Researcher: Which surface of BamD, the outer membrane protein assembly factor from Desulfovibrionaceae, does this nanobody cover? Here are the sequences, each numbered sequentially along its own chain.

Target: MIWPTTSTQEALEFFGRLRETYPNSEYAQKSVEEMKNCRRLLAEHELYLGDVFWNMNNYGPAWRRYTYIVDNFPDVPEVSAHAKEKALSAYYRYREQQSQKAREQIQGSWKRWFDWL

Starting nanobody: QVQLQESGGGLVQTGGSLRLSCKASGRTFKDYYMAWSRQAPGKQREFVASISGYGVVTYYSGSVKGRFTVSRDNAKETVYLQMNDLKPEDSAVYYCAAGRPFFGFLSGGDADYWGRGTQVTVSS

Modeller: Mostly a helical face running from the target's E34 to N55, along with V79 and the N-terminal stretch from P4 to F15. The nanobody's CDR2 lies along that face, CDR3 reaches toward the N-terminal stretch, and CDR1 touches L41 and Y48. All structures and binding effects here are computed, not measured, and may be mistaken.

Researcher: Call the best design so far the template. The first round is Y54F in CDR2, where the tyrosine rests against the target's E44, L47 and Y48 and hydrogen-bonds to D51. What happens?

Modeller: The swap is predicted to weaken binding. Phenylalanine keeps the packing and a backbone hydrogen bond to E44, but has no hydroxyl to offer D51. That missing bond is the likely cost.

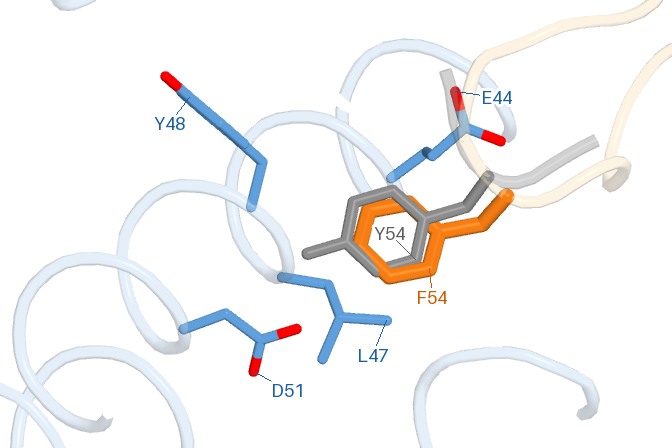
Y54F beside the target's E44, L47, Y48 and D51, with the old side chain gray, the new one orange and target residues blue. Each close-up shows one of several predicted models, with close polar atoms joined by dashes; the description keeps to bonds found in a majority of the models.

Researcher: What about V56D? This CDR2 valine sits against the target's R40, E44 and V79, and its backbone bonds to E44.

Modeller: It is predicted to diminish binding sharply, and no reliable pose emerges. Aspartate might seem a partner for R40, but it probably puts a negative charge too near E44 while giving up nonpolar contact with V79.

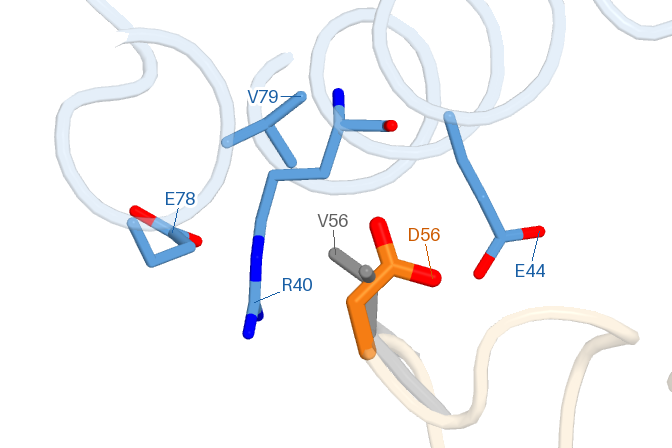
V56D laid onto the template's pose, with the target's R40, E44, E78 and V79.

Researcher: Suppose we take Y54R, replacing the ring that lies on the target's E44, L47 and Y48 and bonds to D51.

Modeller: That is predicted to weaken binding greatly, leaving the nanobody's placement uncertain. Although acidic residues are close by, a flexible, charged arginine is presumably a poor substitute for a flat ring against L47 and Y48.

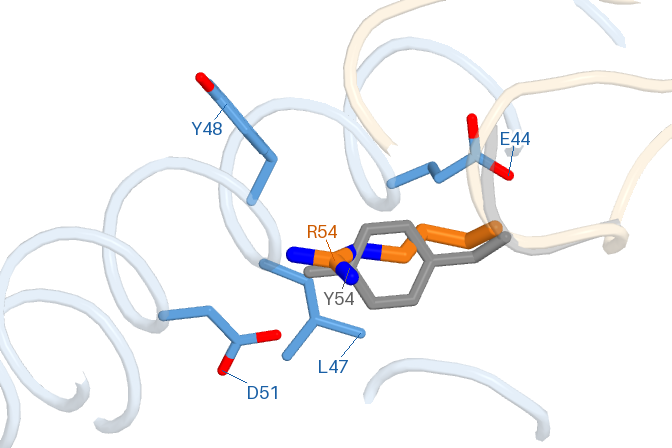
Y54R superimposed on the template's pose, with the target's E44, L47, Y48 and D51.

Researcher: Y59 of CDR2 hydrogen-bonds to the target's E34 and N37 and leans on E34. How does Y59I fare?

Modeller: Isoleucine is predicted to diminish binding. It only grazes N37 and makes neither hydrogen bond, and the nanobody's G55 also loses its backbone bond to E44. This polar patch seems to suit a longer side chain with a polar tip.

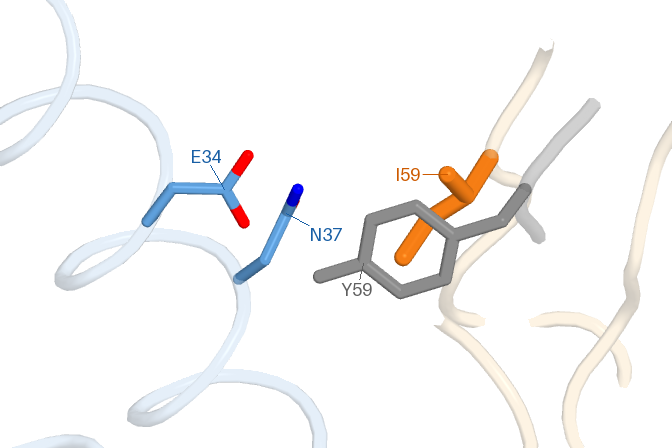
Y59I near the target's E34 and N37.

Researcher: And V57F? The valine, also in CDR2, nestles against the target's N37, R40 and L41.

Modeller: This swap is predicted to weaken binding severely, with no convincing arrangement of the complex. The valine lies close against the helix, so a phenyl ring may simply not fit.

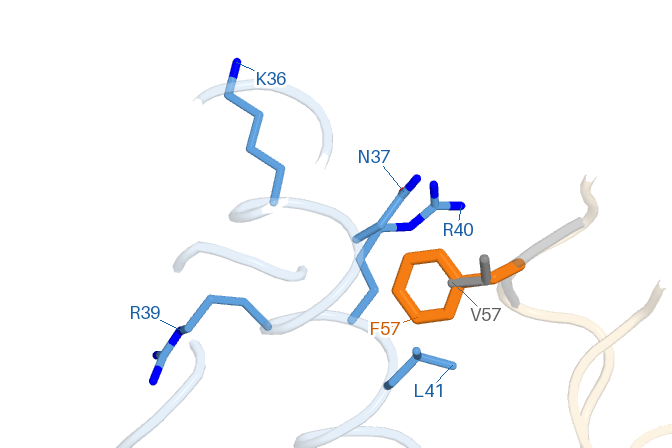
V57F placed on the template's pose, with the target's K36, N37, R39, R40 and L41.

Researcher: Over in CDR3, S107 has no stable contact with the target. What does S107I do?

Modeller: Predicted binding is essentially unchanged. The isoleucine does meet the target's W3, but a contact with that N-terminal loop apparently adds little. The template keeps its serine.

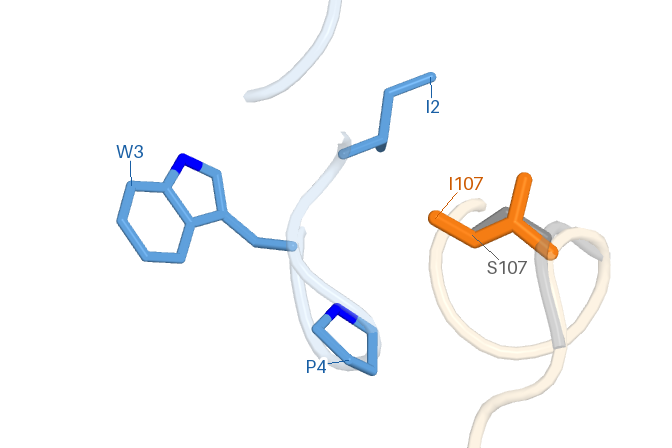
S107I with the target's I2, W3 and P4.

Researcher: Consider V56A, at the valine that contacts the target's R40, E44 and V79.

Modeller: Alanine is predicted to diminish binding greatly, and the pose becomes unreliable. It adds no charge, so charge alone cannot account for this position's sensitivity. Both alanine and aspartate lack valine's branched nonpolar bulk, which probably fills the space between those target residues.

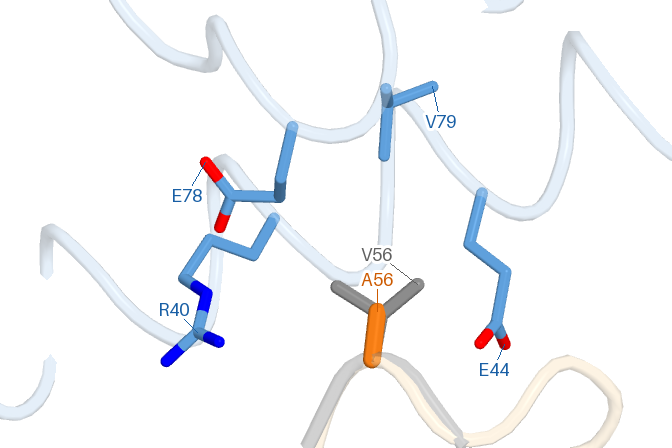
V56A overlaid on the template's pose, with the target's R40, E44, E78 and V79.

Researcher: How about V57T, where the valine touches the target's N37, R40 and L41?

Modeller: It is predicted to weaken binding by a wide margin. Threonine retains only the contact with L41. Elsewhere, the nanobody's Y59 stops packing against E34, and its F103 leaves F15 and C38 while picking up S7. Threonine is shaped much like valine, so together with the phenylalanine result, this suggests the site needs a side chain both compact and nonpolar.

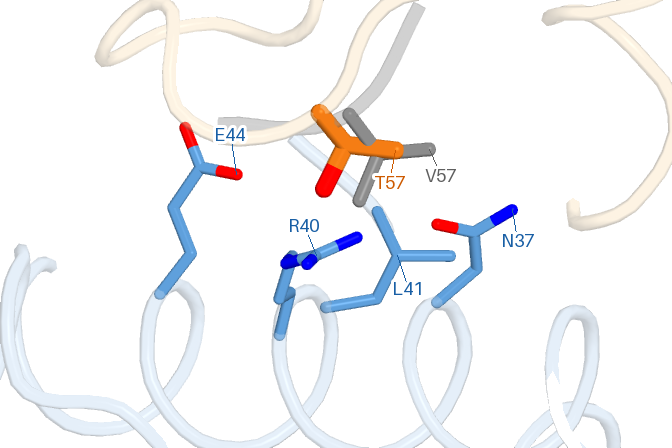
V57T among the target's N37, R40, L41 and E44.

Researcher: What of Y54D? The tyrosine, again, covers the target's E44, L47 and Y48 and bonds to D51.

Modeller: Aspartate is predicted to diminish binding drastically, with no trustworthy pose. It removes the ring and brings a negative charge near E44 and D51. Since either charge fares much worse here than phenylalanine, the aromatic ring looks like the main requirement, with the hydroxyl adding to it.

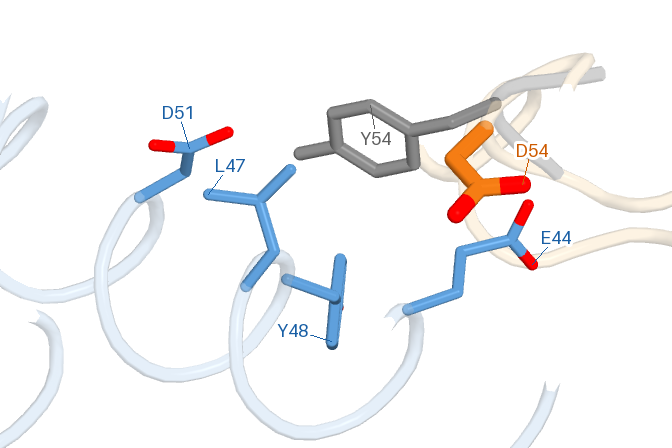
Y54D set on the template's pose, with the target's E44, L47, Y48 and D51.

Researcher: The CDR2 residue S52 hydrogen-bonds to the target's E44. What follows from S52R?

Modeller: The swap is predicted to weaken binding greatly, and the complex has no well-defined arrangement. Arginine could pair with glutamate in principle, but E44 is already surrounded by backbone bonds from the nanobody's residues 53 to 56. A long side chain probably crowds that cluster.

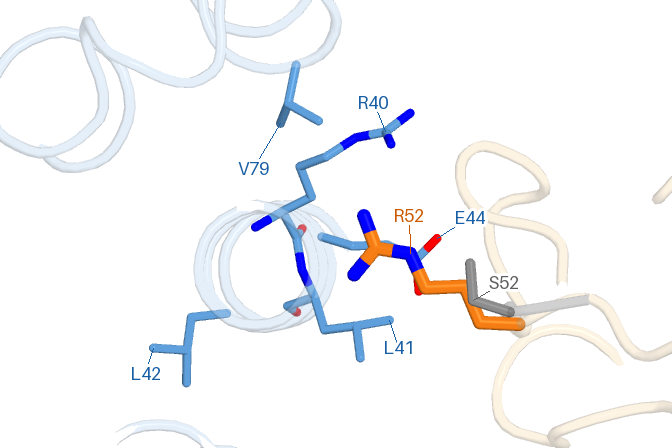
S52R laid onto the template's pose, with the target's R40, L41, L42, E44 and V79.

Researcher: G99 in CDR3 makes no lasting contact with the target. What is the result of G99D?

Modeller: It is predicted to diminish binding sharply, leaving no dependable pose. Contacts do not explain this. Glycine may permit a bend or a tight fit that CDR3 needs.

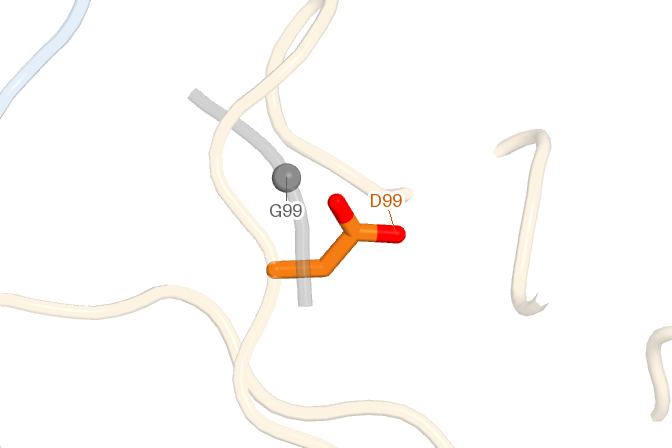
G99D, with no target residue near enough to draw.

Researcher: And Y59A, in place of the tyrosine that bonds to the target's E34 and N37?

Modeller: Alanine is predicted to weaken binding. It has no consistent target contact, and the nanobody's V57 loses touch with N37. In CDR3, P101 now meets the target's W3 and the F103 backbone bonds to S7, but these apparently do not compensate. As with isoleucine, losing tyrosine's hydrogen bonds is the likely cause.

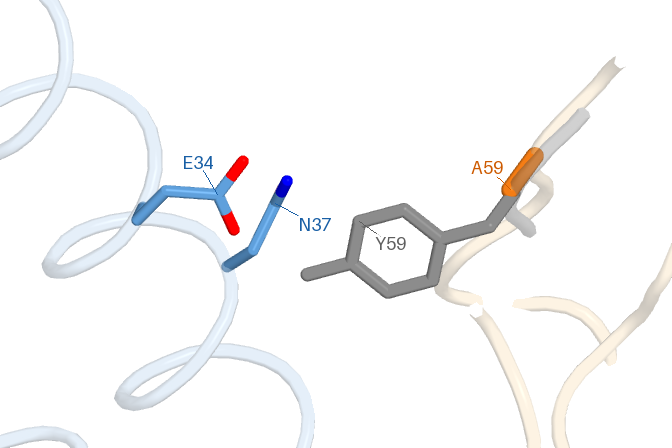
Y59A with the target's E34 and N37.

Researcher: F103 in CDR3 lies against the target's P4, A11, F15 and C38. How does F103Y turn out?

Modeller: This swap is predicted to boost binding, and it joins the template. The ring stays on A11, F15 and C38, leaves P4, and gains T8 and L41. There is also a backbone hydrogen bond to T8 and a side-chain one to E34. The altered packing, the new bonds or both could be responsible.

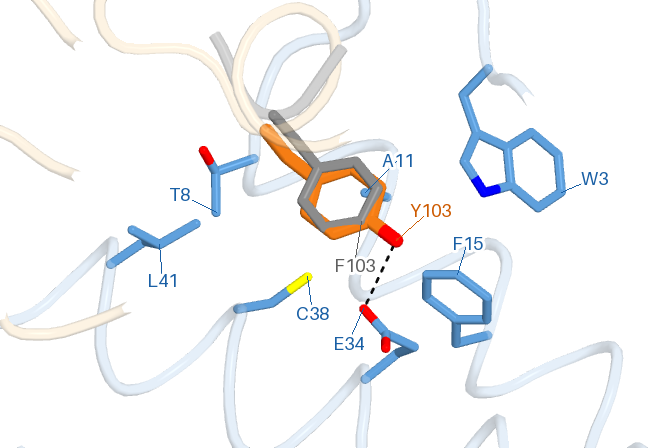
F103Y among the target's W3, T8, A11, F15, E34, C38 and L41.

Researcher: On that template, what about G53L? This CDR2 glycine contacts the target's E44 through a backbone hydrogen bond.

Modeller: Leucine is predicted to strengthen binding, so the template now carries G53L/F103Y. The bond to E44 survives, and the new side chain rests on the target's Y48. Some nanobody contacts go: K30 with Y48, the packing of Y33 on L41, and the Y103 backbone bond to T8. Covering an aromatic surface with leucine plausibly outweighs those losses.

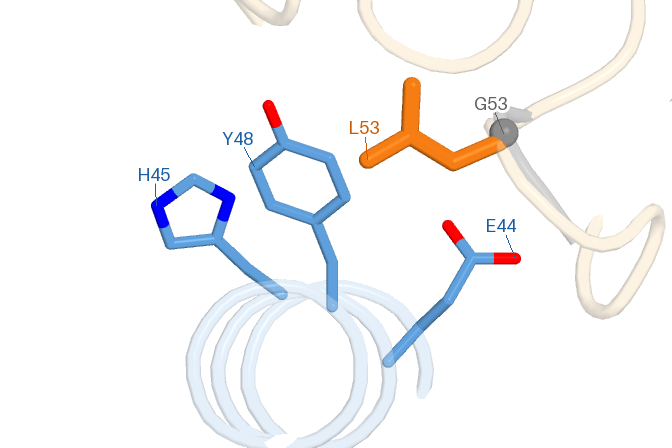
G53L beside the target's E44, H45 and Y48.

Researcher: F105, in CDR3, has no regular contact with the target. What does F105G do?

Modeller: It is predicted to diminish binding greatly. Glycine makes no steady contact either, but the nanobody's Y59 no longer packs against E34, and its Y103 comes away from L41. The effect seems indirect: the phenylalanine may brace CDR3, whereas glycine would loosen it.

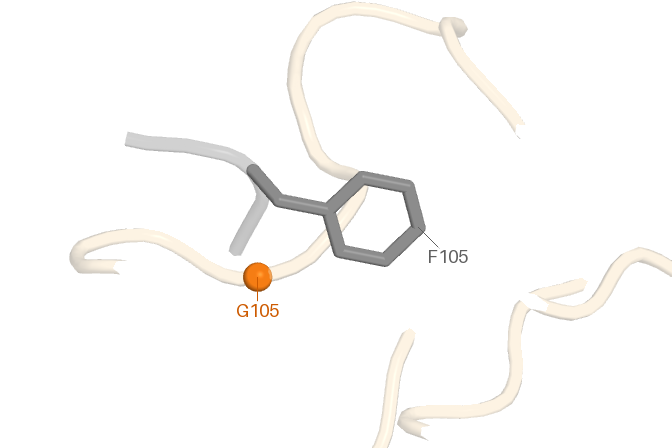
F105G, with no target residue within drawing range.

Researcher: What if we reverse an earlier swap with Y103F, keeping L53? The tyrosine now touches the target's A11, F15, C38 and L41, bonds to E34, and pairs backbone to backbone with T6.

Modeller: Binding is predicted to stay about the same, and the template retains Y103. Phenylalanine keeps that packing and trades the T6 and E34 bonds for contact and a backbone bond with S7. With L53 present, the hydroxyl appears dispensable, so the earlier gain cannot safely be credited to the E34 bond alone.

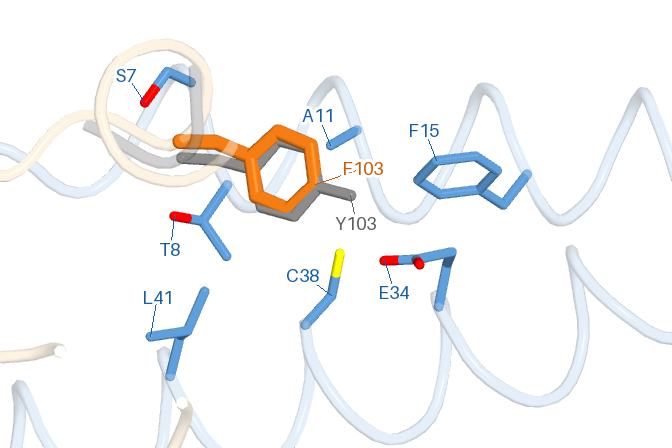
Y103F with the target's S7, T8, A11, F15, E34, C38 and L41.

Researcher: In CDR1, Y33 now only brushes the target's L41 and E44. How does Y33K fare?

Modeller: Lysine is predicted to weaken binding severely, and no credible pose results. Such light contacts do not explain so large a loss. The ring may support the neighbouring loops in a way lysine cannot.

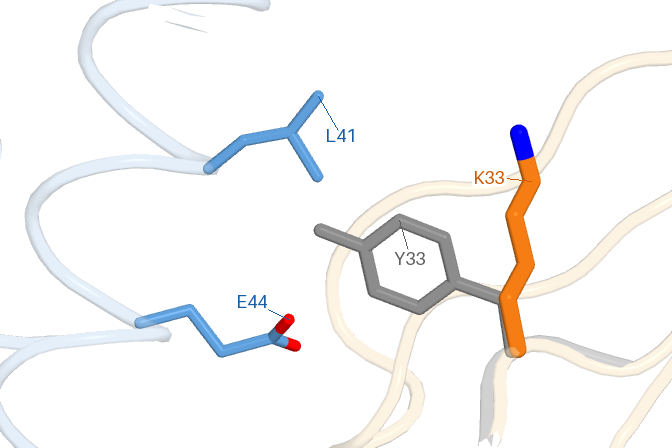
Y33K overlaid on the template's pose, with the target's L41 and E44.

Researcher: Which design comes out best overall?

Modeller: The one carrying G53L/F103Y. It is predicted to bind more strongly than the starting nanobody, and its interface is modelled with confidence.

Final nanobody: QVQLQESGGGLVQTGGSLRLSCKASGRTFKDYYMAWSRQAPGKQREFVASISLYGVVTYYSGSVKGRFTVSRDNAKETVYLQMNDLKPEDSAVYYCAAGRPFYGFLSGGDADYWGRGTQVTVSS

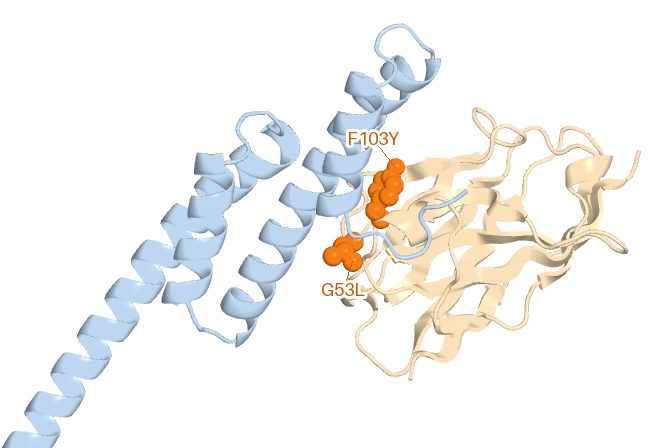
The final complex, with the target pale blue, the nanobody pale orange and the side chains that differ from the start as orange spheres.

Researcher: So what does this target want from a binder?

Modeller: The predictions favor a CDR2 fitted closely around the target's E44, with a small hydrogen-bonding residue at 52 and backbone bonds from 53 to 56. They favor leucine at 53 against the target's Y48, and tyrosine at 54 to cover L47 and Y48 while bonding to D51. Compact, nonpolar valines suit 56 and 57, and tyrosine at 59 reaches the target's E34 and N37. In CDR3, position 103 is well served by an aromatic ring against A11, F15, C38 and L41, with tyrosine and phenylalanine about equal once L53 is present.

They argue against arginine at 52, either charge at 54, a smaller or acidic residue at 56, extra bulk or polarity at 57, and shorter nonpolar side chains at 59. They also favor keeping the nanobody's Y33, G99 and F105, which hardly contact the target but may hold the binding loops in shape.